# A nanobody against a bacterial MIP18 family-like protein

The surface this nanobody covered lay on a bacterial MIP18 family-like domain-containing protein. It was a patch of loops and helices that mixed nonpolar and charged side chains and included the end of the chain.

The target: MDGDVPETGVVARAGNPLQPGTELASKEEIGEALKTVYDPEIPVDIYELGLIYEINIEISGDIKLVMTLTAPGCPVAGILPQQVADAAASVEGTGEIEVTLVWDPPWDTEKMSEDAKLALGMY

The starting nanobody: EVQLVESGGGLVQPGRSLTLSCAASGSISNSILVGWYRQAPGKQRELVAAILLHHDDYADSVKGRFTISRDNAKNSIYLQMNSLRPEDTALYYCARLDAPDGPKLYWGQGTQVTVSS

Modelled complex:
């Protein structure tokens, strides 16, 4: 009953194996796709918020994403990671997407991009 | 039409404490950000402390000495300032950010804090 903080682990998957020989998507292309995913409380995309900790592209084209959330008890913990997985899978040149949710290090406002801070008046 | 009124400023000796208060004319429970900013003569306004949703953010120069808090029931925002230094001398403004009209900060008129021997 006392599991208010979700455990670290793989929480979302998307996409299909990429055919061998296909040109791989770049980190930049994946990052741009992730900017379409917005936090439901803060009006900034999750990439500019600094919620994506790692983007790992394997030789196969499979993508392993490591992300966090702004708060551990957030009701979107089961929704936002899947939106991230789906956004990455929409990019040409990606294989299977795996999203891992972590809580260490915890998110804080220093993870935000300069542009995100400016948009919120935090300067 | 949002109004913010700061109070609690004054002249204090270094090492002392002050509590600033900010009264809002309307509810702050939907504000995604509340904060305190300051402007010293000849300098640009700078962020002192903010609460973004439930996350506190502090300028490096005040970490460990200042604490921001909010009381939604009283529509009030507070800044506890401990171990005050002469360089904390400034006009202190409170601010809030409401999501419905887009990201625009609403400001008070400020309260003066002067730290001097």
């Amino acid at each position: 009953m006392d599991g208010d903080v979700p455990e670290t682990g793989v929480v979302a998957r998307a996409g299909n194996p990429l055919q061998p020989g296909t040109e791989l998507a770049s980190k930049e292309e994946i990052g741009e796709a992730l900017k379409t995913v917005y936090d439901p409380e803060i009006p900034v995309d999750i990439y500019e918020l600094g919620l994506i900790y790692e983007i790992n592209i394997e030789i196969s084209g499979d993508i392993k994403l490591v992300m966090t959330l702004t708060a551990p008890g957030c009701p979107v913990a089961g929704i936002l990671p899947q939106q991230v997985a789906d956004a990455a899978a929409s990019v040409e040149g990606t294989g299977e997407i795996e999203v891992t949710l972590v809580w260490d290090p915890p998110w804080d406002t220093e993870k935000m991009s300069e542009d995100a801070k400016l948009a919120l008046g935090m300067y | 039409e949002v109004q913010l009124v700061e109070s609690g400023g004054g002249l204090v000796q270094p090492g002392r404490s002050l509590t600033l208060s900010c009264a809002a004319s309307g509810s702050i429970s939907n504000s995604i950000l509340v904060g305190w900013y300051r402007q010293a003569p000849g300098k640009q306004r700078e962020l002192v402390a903010a609460i973004l949703l439930h996350h506190d953010d502090y300028a490096d120069s005040v970490k460990g000495r200042f604490t921001i808090s909010r009381d939604n029931a009283k529509n009030s925002i507070y800044l506890q300032m401990n171990s005050l230094r002469p360089e904390d001398t400034a006009l202190y403004y409170c601010a809030r950010l409401d999501a419905p009209d887009g990201p625009k900060l609403y400001w008070g008129q400020g309260t003066q804090v002067t730290v001097s021997s």

Every structure and binding outcome here was computed, and none was measured. Numbering runs sequentially along each chain, without an antibody scheme.

The binder's CDR1 loop set Ile32 against target Pro43 and Leu33 against target Met122. CDR2 supplied Leu52 and Leu53 for packing, plus His55 and Asp57 for hydrogen bonds. The framework and CDR3 met the target's tail. Each mutant was made from the template, meaning the best binder so far.

## Around target Thr109 and Pro43

Relative to the starting template, aspartate 56 to leucine with proline 103 to leucine was predicted to bind far worse. The original residues had only brushed target Thr109 and Ala119, respectively, and the mutant could not be placed reliably. Loop shape may have suffered.

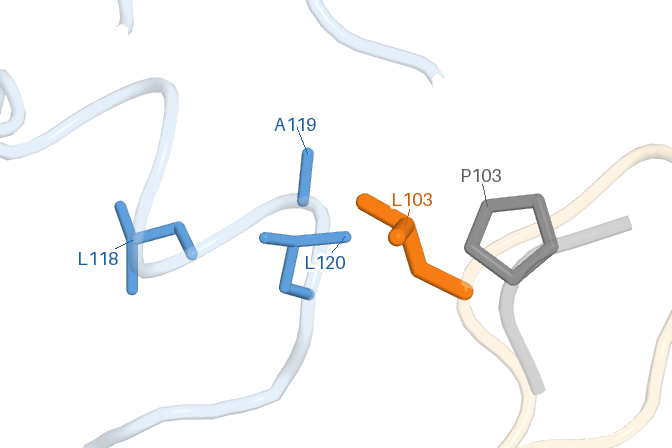
Proline 103 to leucine, overlaid on the template's pose, with the old side chain gray, the new one orange, and target Leu118, Ala119 and Leu120 blue. These views use one predicted model apiece and draw its polar contacts as dashes; some don't hold up in repeat predictions, and the text doesn't count them.

With isoleucine 32 to valine introduced, predicted affinity fell sharply. Isoleucine had rested on target Pro43, while valine gave no dependable pose. Valine is one carbon smaller, so the position may need enough bulk to reach that ring.

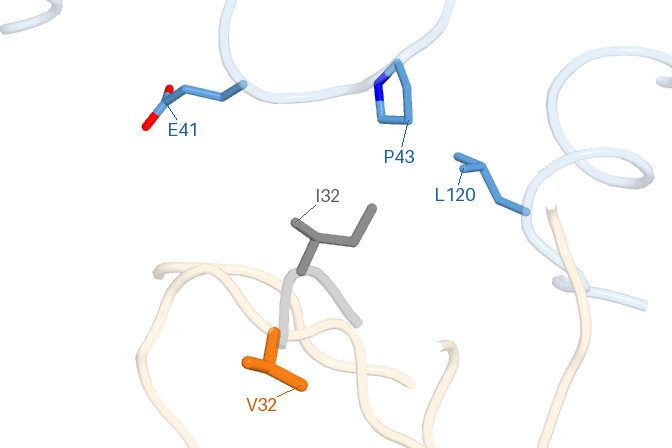
Isoleucine 32 to valine, overlaid on the template's pose near target Glu41, Pro43 and Leu120.

The aspartate 56 to proline mutant was expected to bind more tightly, and it became the template. Position 56 still only grazed target Thr109, but binder Asp57 gained a salt bridge to target Lys117. Proline restricts the backbone and may have helped orient its neighbor.

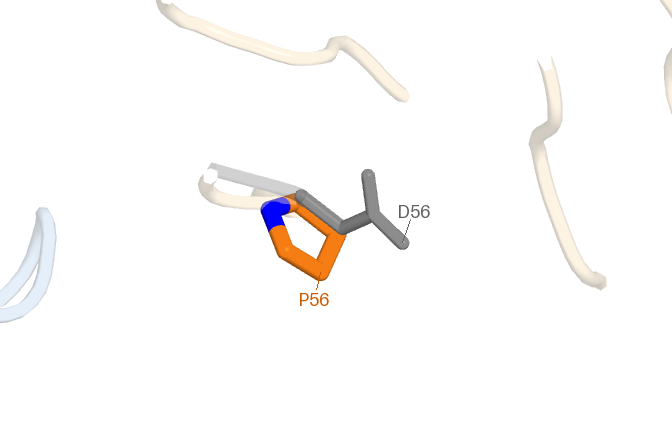
Aspartate 56 to proline, with no target residue close enough to draw.

## The CDR2 face

The short version for leucine 53 to tyrosine with proline 56 to threonine: much worse predicted binding. Leucine had packed against target Glu41 and Ile42, and proline had skimmed target Thr109. No convincing complex emerged, and either swap could have been responsible.

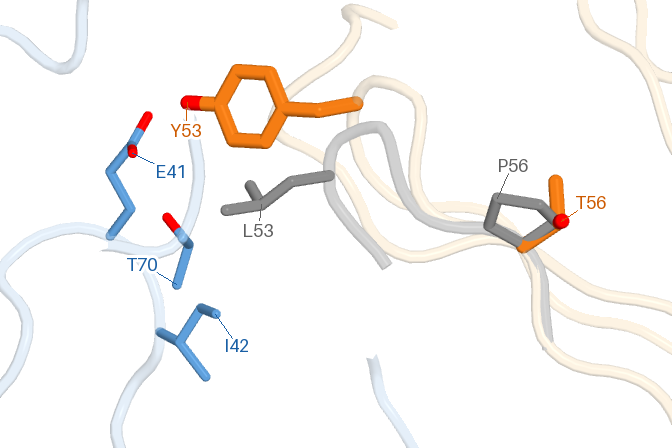
Leucine 53 to tyrosine and proline 56 to threonine, overlaid on the template's pose near target Glu41, Ile42 and Thr70.

Let's talk about leucine 52 to phenylalanine with leucine 53 to tyrosine. The pair badly hurt predicted binding. Phenylalanine kept most of leucine's partners but traded target Met112 for Leu49 and Trp107. Tyrosine left target Glu41 and Ile42 for faint contact with Asp39 and Thr70, and binder Asp57 lost its salt bridge. The larger rings may have displaced the loop.

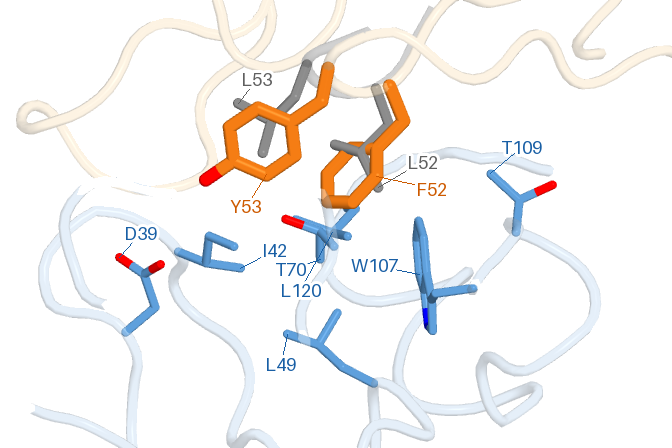
Leucine 52 to phenylalanine and leucine 53 to tyrosine, with target Asp39, Ile42, Leu49, Thr70 and Trp107.

Compared with the template, aspartate 57 to serine was predicted to bind far worse. Aspartate had hydrogen-bonded to target Thr109, leaned on Met122 and paired with Lys117. Serine, shorter and uncharged, yielded no trustworthy pose, plausibly because it could not sustain that network.

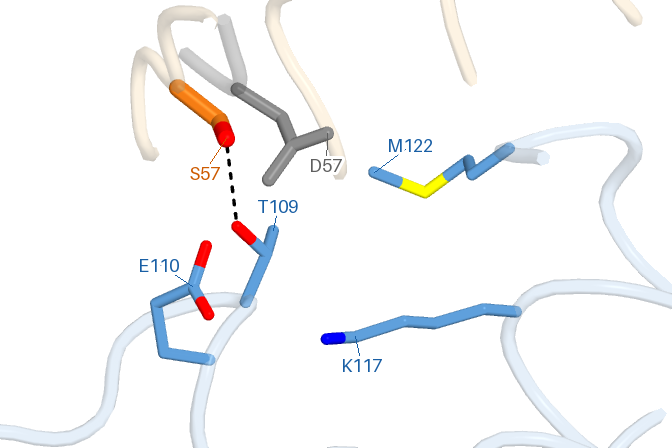
Aspartate 57 to serine, with target Thr109, Glu110, Lys117 and Met122.

With histidine 55 to tyrosine and aspartate 57 to alanine introduced, computed affinity dropped steeply. Histidine had hydrogen-bonded to the backbone of target Thr70 and lain against Trp107. The new arrangement was uncertain, and losing the carboxylate at binder position 57 might alone have explained the drop.

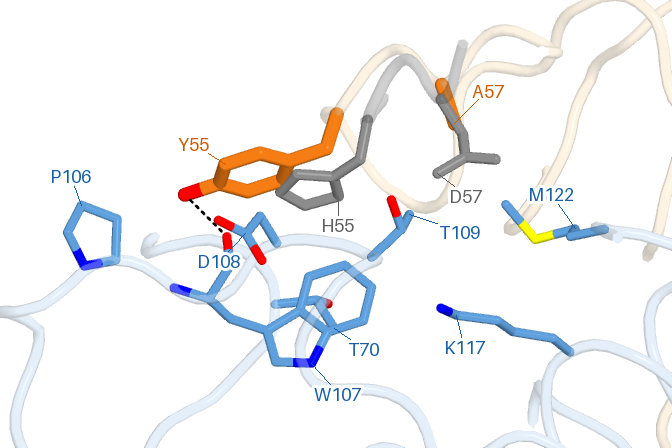
Histidine 55 to tyrosine and aspartate 57 to alanine, with target Thr70, Trp107, Thr109 and Lys117.

## CDR1 and the rim

The mutant combining isoleucine 32 to asparagine and leucine 33 to methionine was expected to bind far less tightly. The old side chains had covered target Pro43 and Met122, and the new ones could not be positioned with confidence. A polar amide may have suited Pro43 poorly, though methionine's part was not isolated.

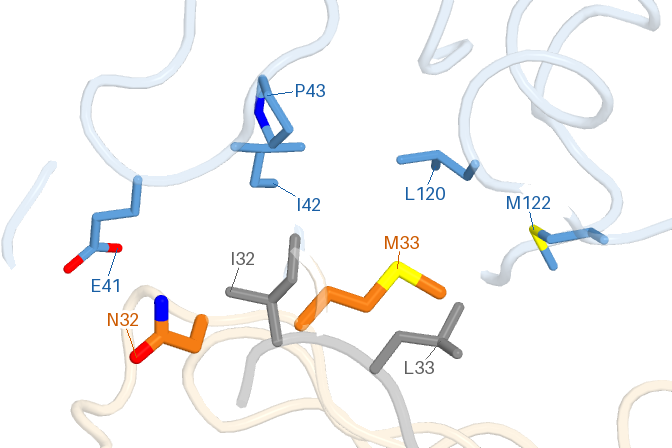
Isoleucine 32 to asparagine and leucine 33 to methionine, with target Pro43, Leu120 and Met122.

In brief, for isoleucine 28 to leucine with proline 100 to arginine: better predicted binding, and both swaps entered the template. Neither position touched the target steadily before or after, and binder Leu52 lost a contact with target Met122. The contacts did not explain the gain.

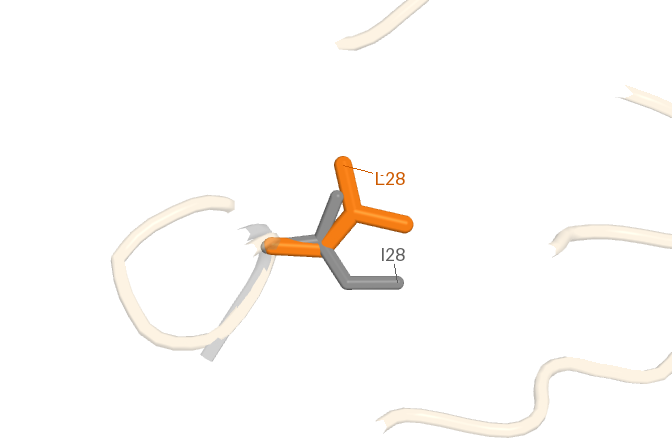
Isoleucine 28 to leucine, with no target residue near enough to show.

Now consider isoleucine 32 to tyrosine with histidine 54 to threonine. Predicted binding stayed about the same, so the template was kept. Isoleucine by now only grazed target Glu41, Ile42 and Pro43, whereas tyrosine pressed against Pro43 and Leu120. Position 54 had no steady partner either way. Binder Leu52 regained target Met122 while binder Leu105 lost target Gly121, so the changes may have cancelled.

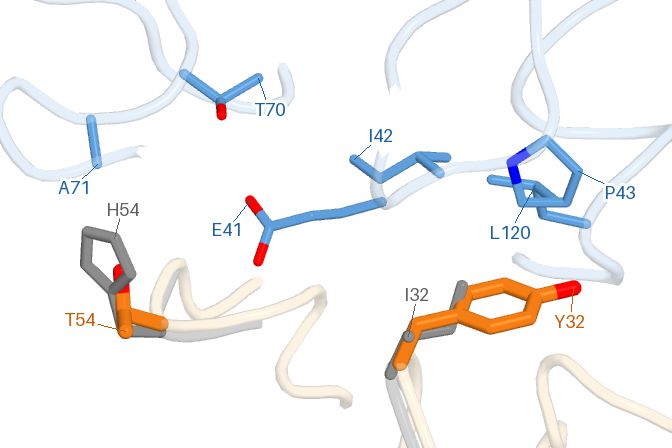
Isoleucine 32 to tyrosine and histidine 54 to threonine, with target Pro43, Thr70 and Leu120.

Relative to the template, histidine 54 to glutamate with alanine 99 to proline was predicted to bind better, and both were carried forward. Position 54 still made no lasting contact. Alanine had lightly touched target Glu41, and proline brushed Pro43 as well. A stiffer CDR3 or the added charge could have helped.

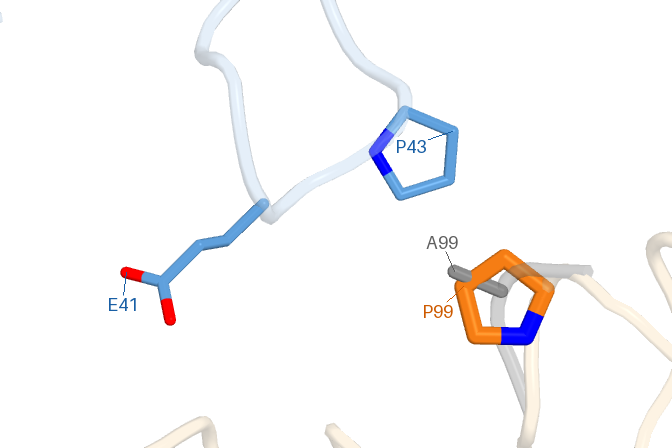
Alanine 99 to proline, with target Glu41 and Pro43.

## Around target Met122 and Ile42

With isoleucine 32 to glutamine and aspartate 57 to tyrosine in place, modeled affinity fell a long way. No clear pose remained. Isoleucine's contacts had been light, while aspartate had engaged target Thr109, Lys117 and Met122. That made its loss the likelier cause, though the swaps were not separated.

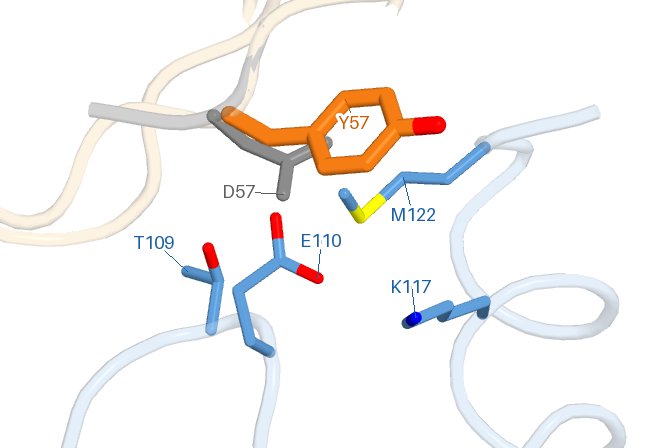
Aspartate 57 to tyrosine, with target Thr109, Glu110, Lys117 and Met122.

The mutant pairing leucine 52 to isoleucine with proline 99 to serine was expected to bind much less tightly. Position 52 kept target Thr109 and Met122 but lost Ile42, Met112 and Leu120. Serine packed against target Glu41, which proline had only skimmed. Binder Leu33 and Leu47 both let go of target Met122, and Leu47 lost its backbone hydrogen bond to target Tyr123. Isoleucine branches closer to the backbone than leucine, which may have disturbed the fit.

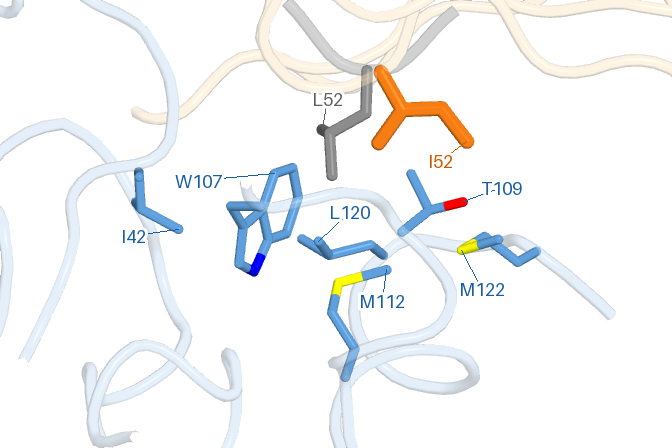
Leucine 52 to isoleucine, with target Ile42, Thr109, Met112, Leu120 and Met122.

The short version for leucine 33 to isoleucine with aspartate 57 to isoleucine: far weaker predicted binding. Both original residues had met target Met122, and the mutant had no reliable placement. Isoleucine offered no charge for target Lys117, which probably contributed.

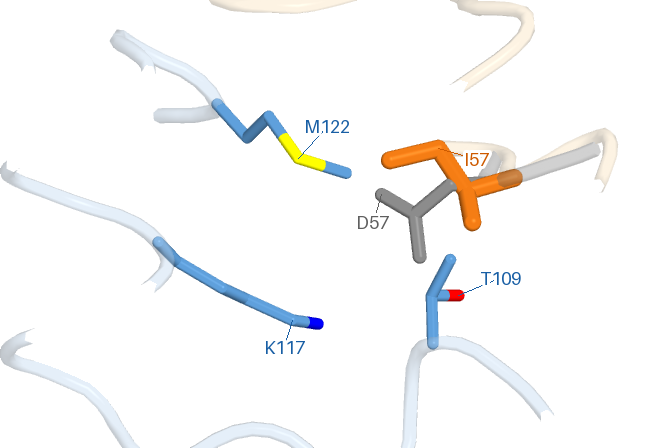
Aspartate 57 to isoleucine, overlaid on the template's pose near target Thr109, Lys117 and Met122.

Let's turn to leucine 33 to tryptophan. It greatly harmed predicted binding. Leucine had sat against target Met122, and tryptophan left the pose unresolved. Its double ring was presumably too large for that space.

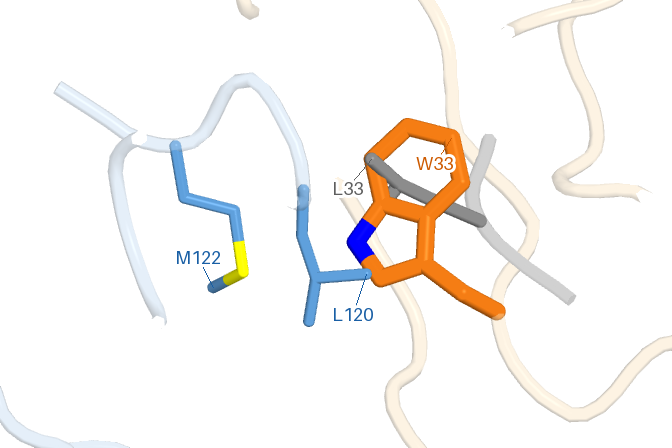
Leucine 33 to tryptophan, with target Leu120 and Met122.

Against the template, isoleucine 32 to valine with leucine 52 to isoleucine was predicted to bind far worse. Ile32 had brushed the target loop around Pro43, and Leu52 had nestled among target Ile42, Met112, Leu120 and Met122. No credible complex appeared, suggesting that staying nonpolar was not enough without the matching shape.

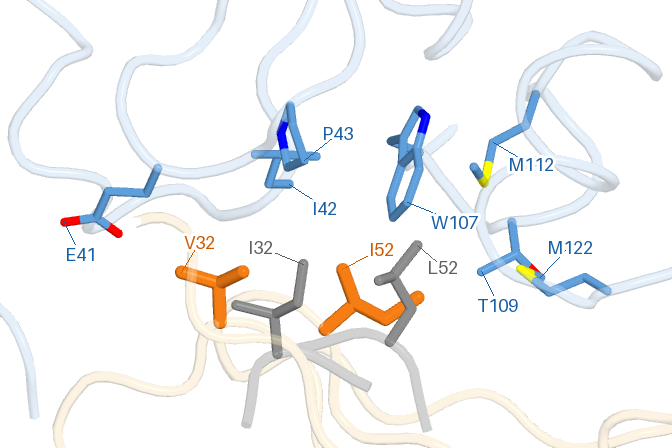
Isoleucine 32 to valine and leucine 52 to isoleucine, with target Ile42, Pro43, Met112 and Met122.

With leucine 52 to threonine and leucine 53 to isoleucine introduced, computed affinity fell heavily. Both leucines had packed against target Ile42, and their replacements gave no settled pose. Small, polar threonine probably filled this greasy site poorly, though either swap may have mattered.

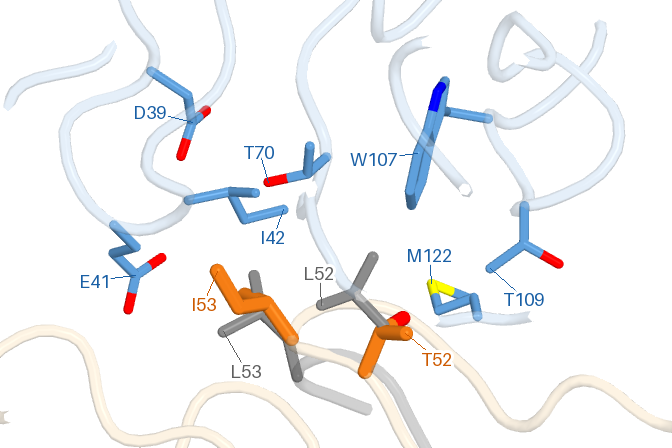
Leucine 52 to threonine and leucine 53 to isoleucine, overlaid on the template's pose near target Glu41, Ile42 and Met122.

## The whole interface

The best design overall was this one: EVQLVESGGGLVQPGRSLTLSCAASGSLSNSILVGWYRQAPGKQRELVAAILLEHPDYADSVKGRFTISRDNAKNSIYLQMNSLRPEDTALYYCARLDPRDGPKLYWGQGTQVTVSS

It carried isoleucine 28 to leucine, histidine 54 to glutamate, aspartate 56 to proline, alanine 99 to proline and proline 100 to arginine. It was predicted to bind far better than the start. Its confidently modeled interface also included a salt bridge from binder Lys63 to target Glu110.

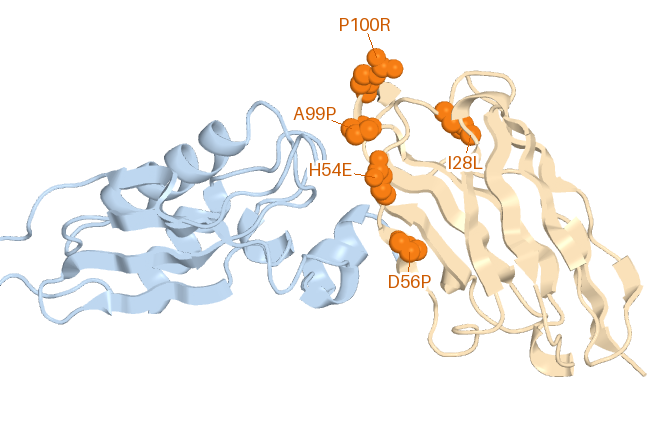
The final complex, with the target pale blue, the binder pale orange and side chains that differ from the start as orange spheres.

So what did this target want? The predictions favored leucines at binder positions 33, 52 and 53, against the nonpolar surface around target Ile42 and Met122. They favored a small acidic residue at 57, facing target Thr109 and Lys117, and a sizeable, largely nonpolar one at 32. Binder His55 bonded to the backbone of target Thr70 but was never changed alone. Binder Tyr37, Leu47 and Leu105 held the target's tail and went untested.

The predictions argued against removing the charge at 57, shrinking 32 or putting a bulky ring at 33. Every mutant that replaced Leu52 or Leu53 also fared poorly, although each carried two swaps. The predicted gains came from keeping that core intact and varying nearby loop positions that touched the target lightly or had no steady contact.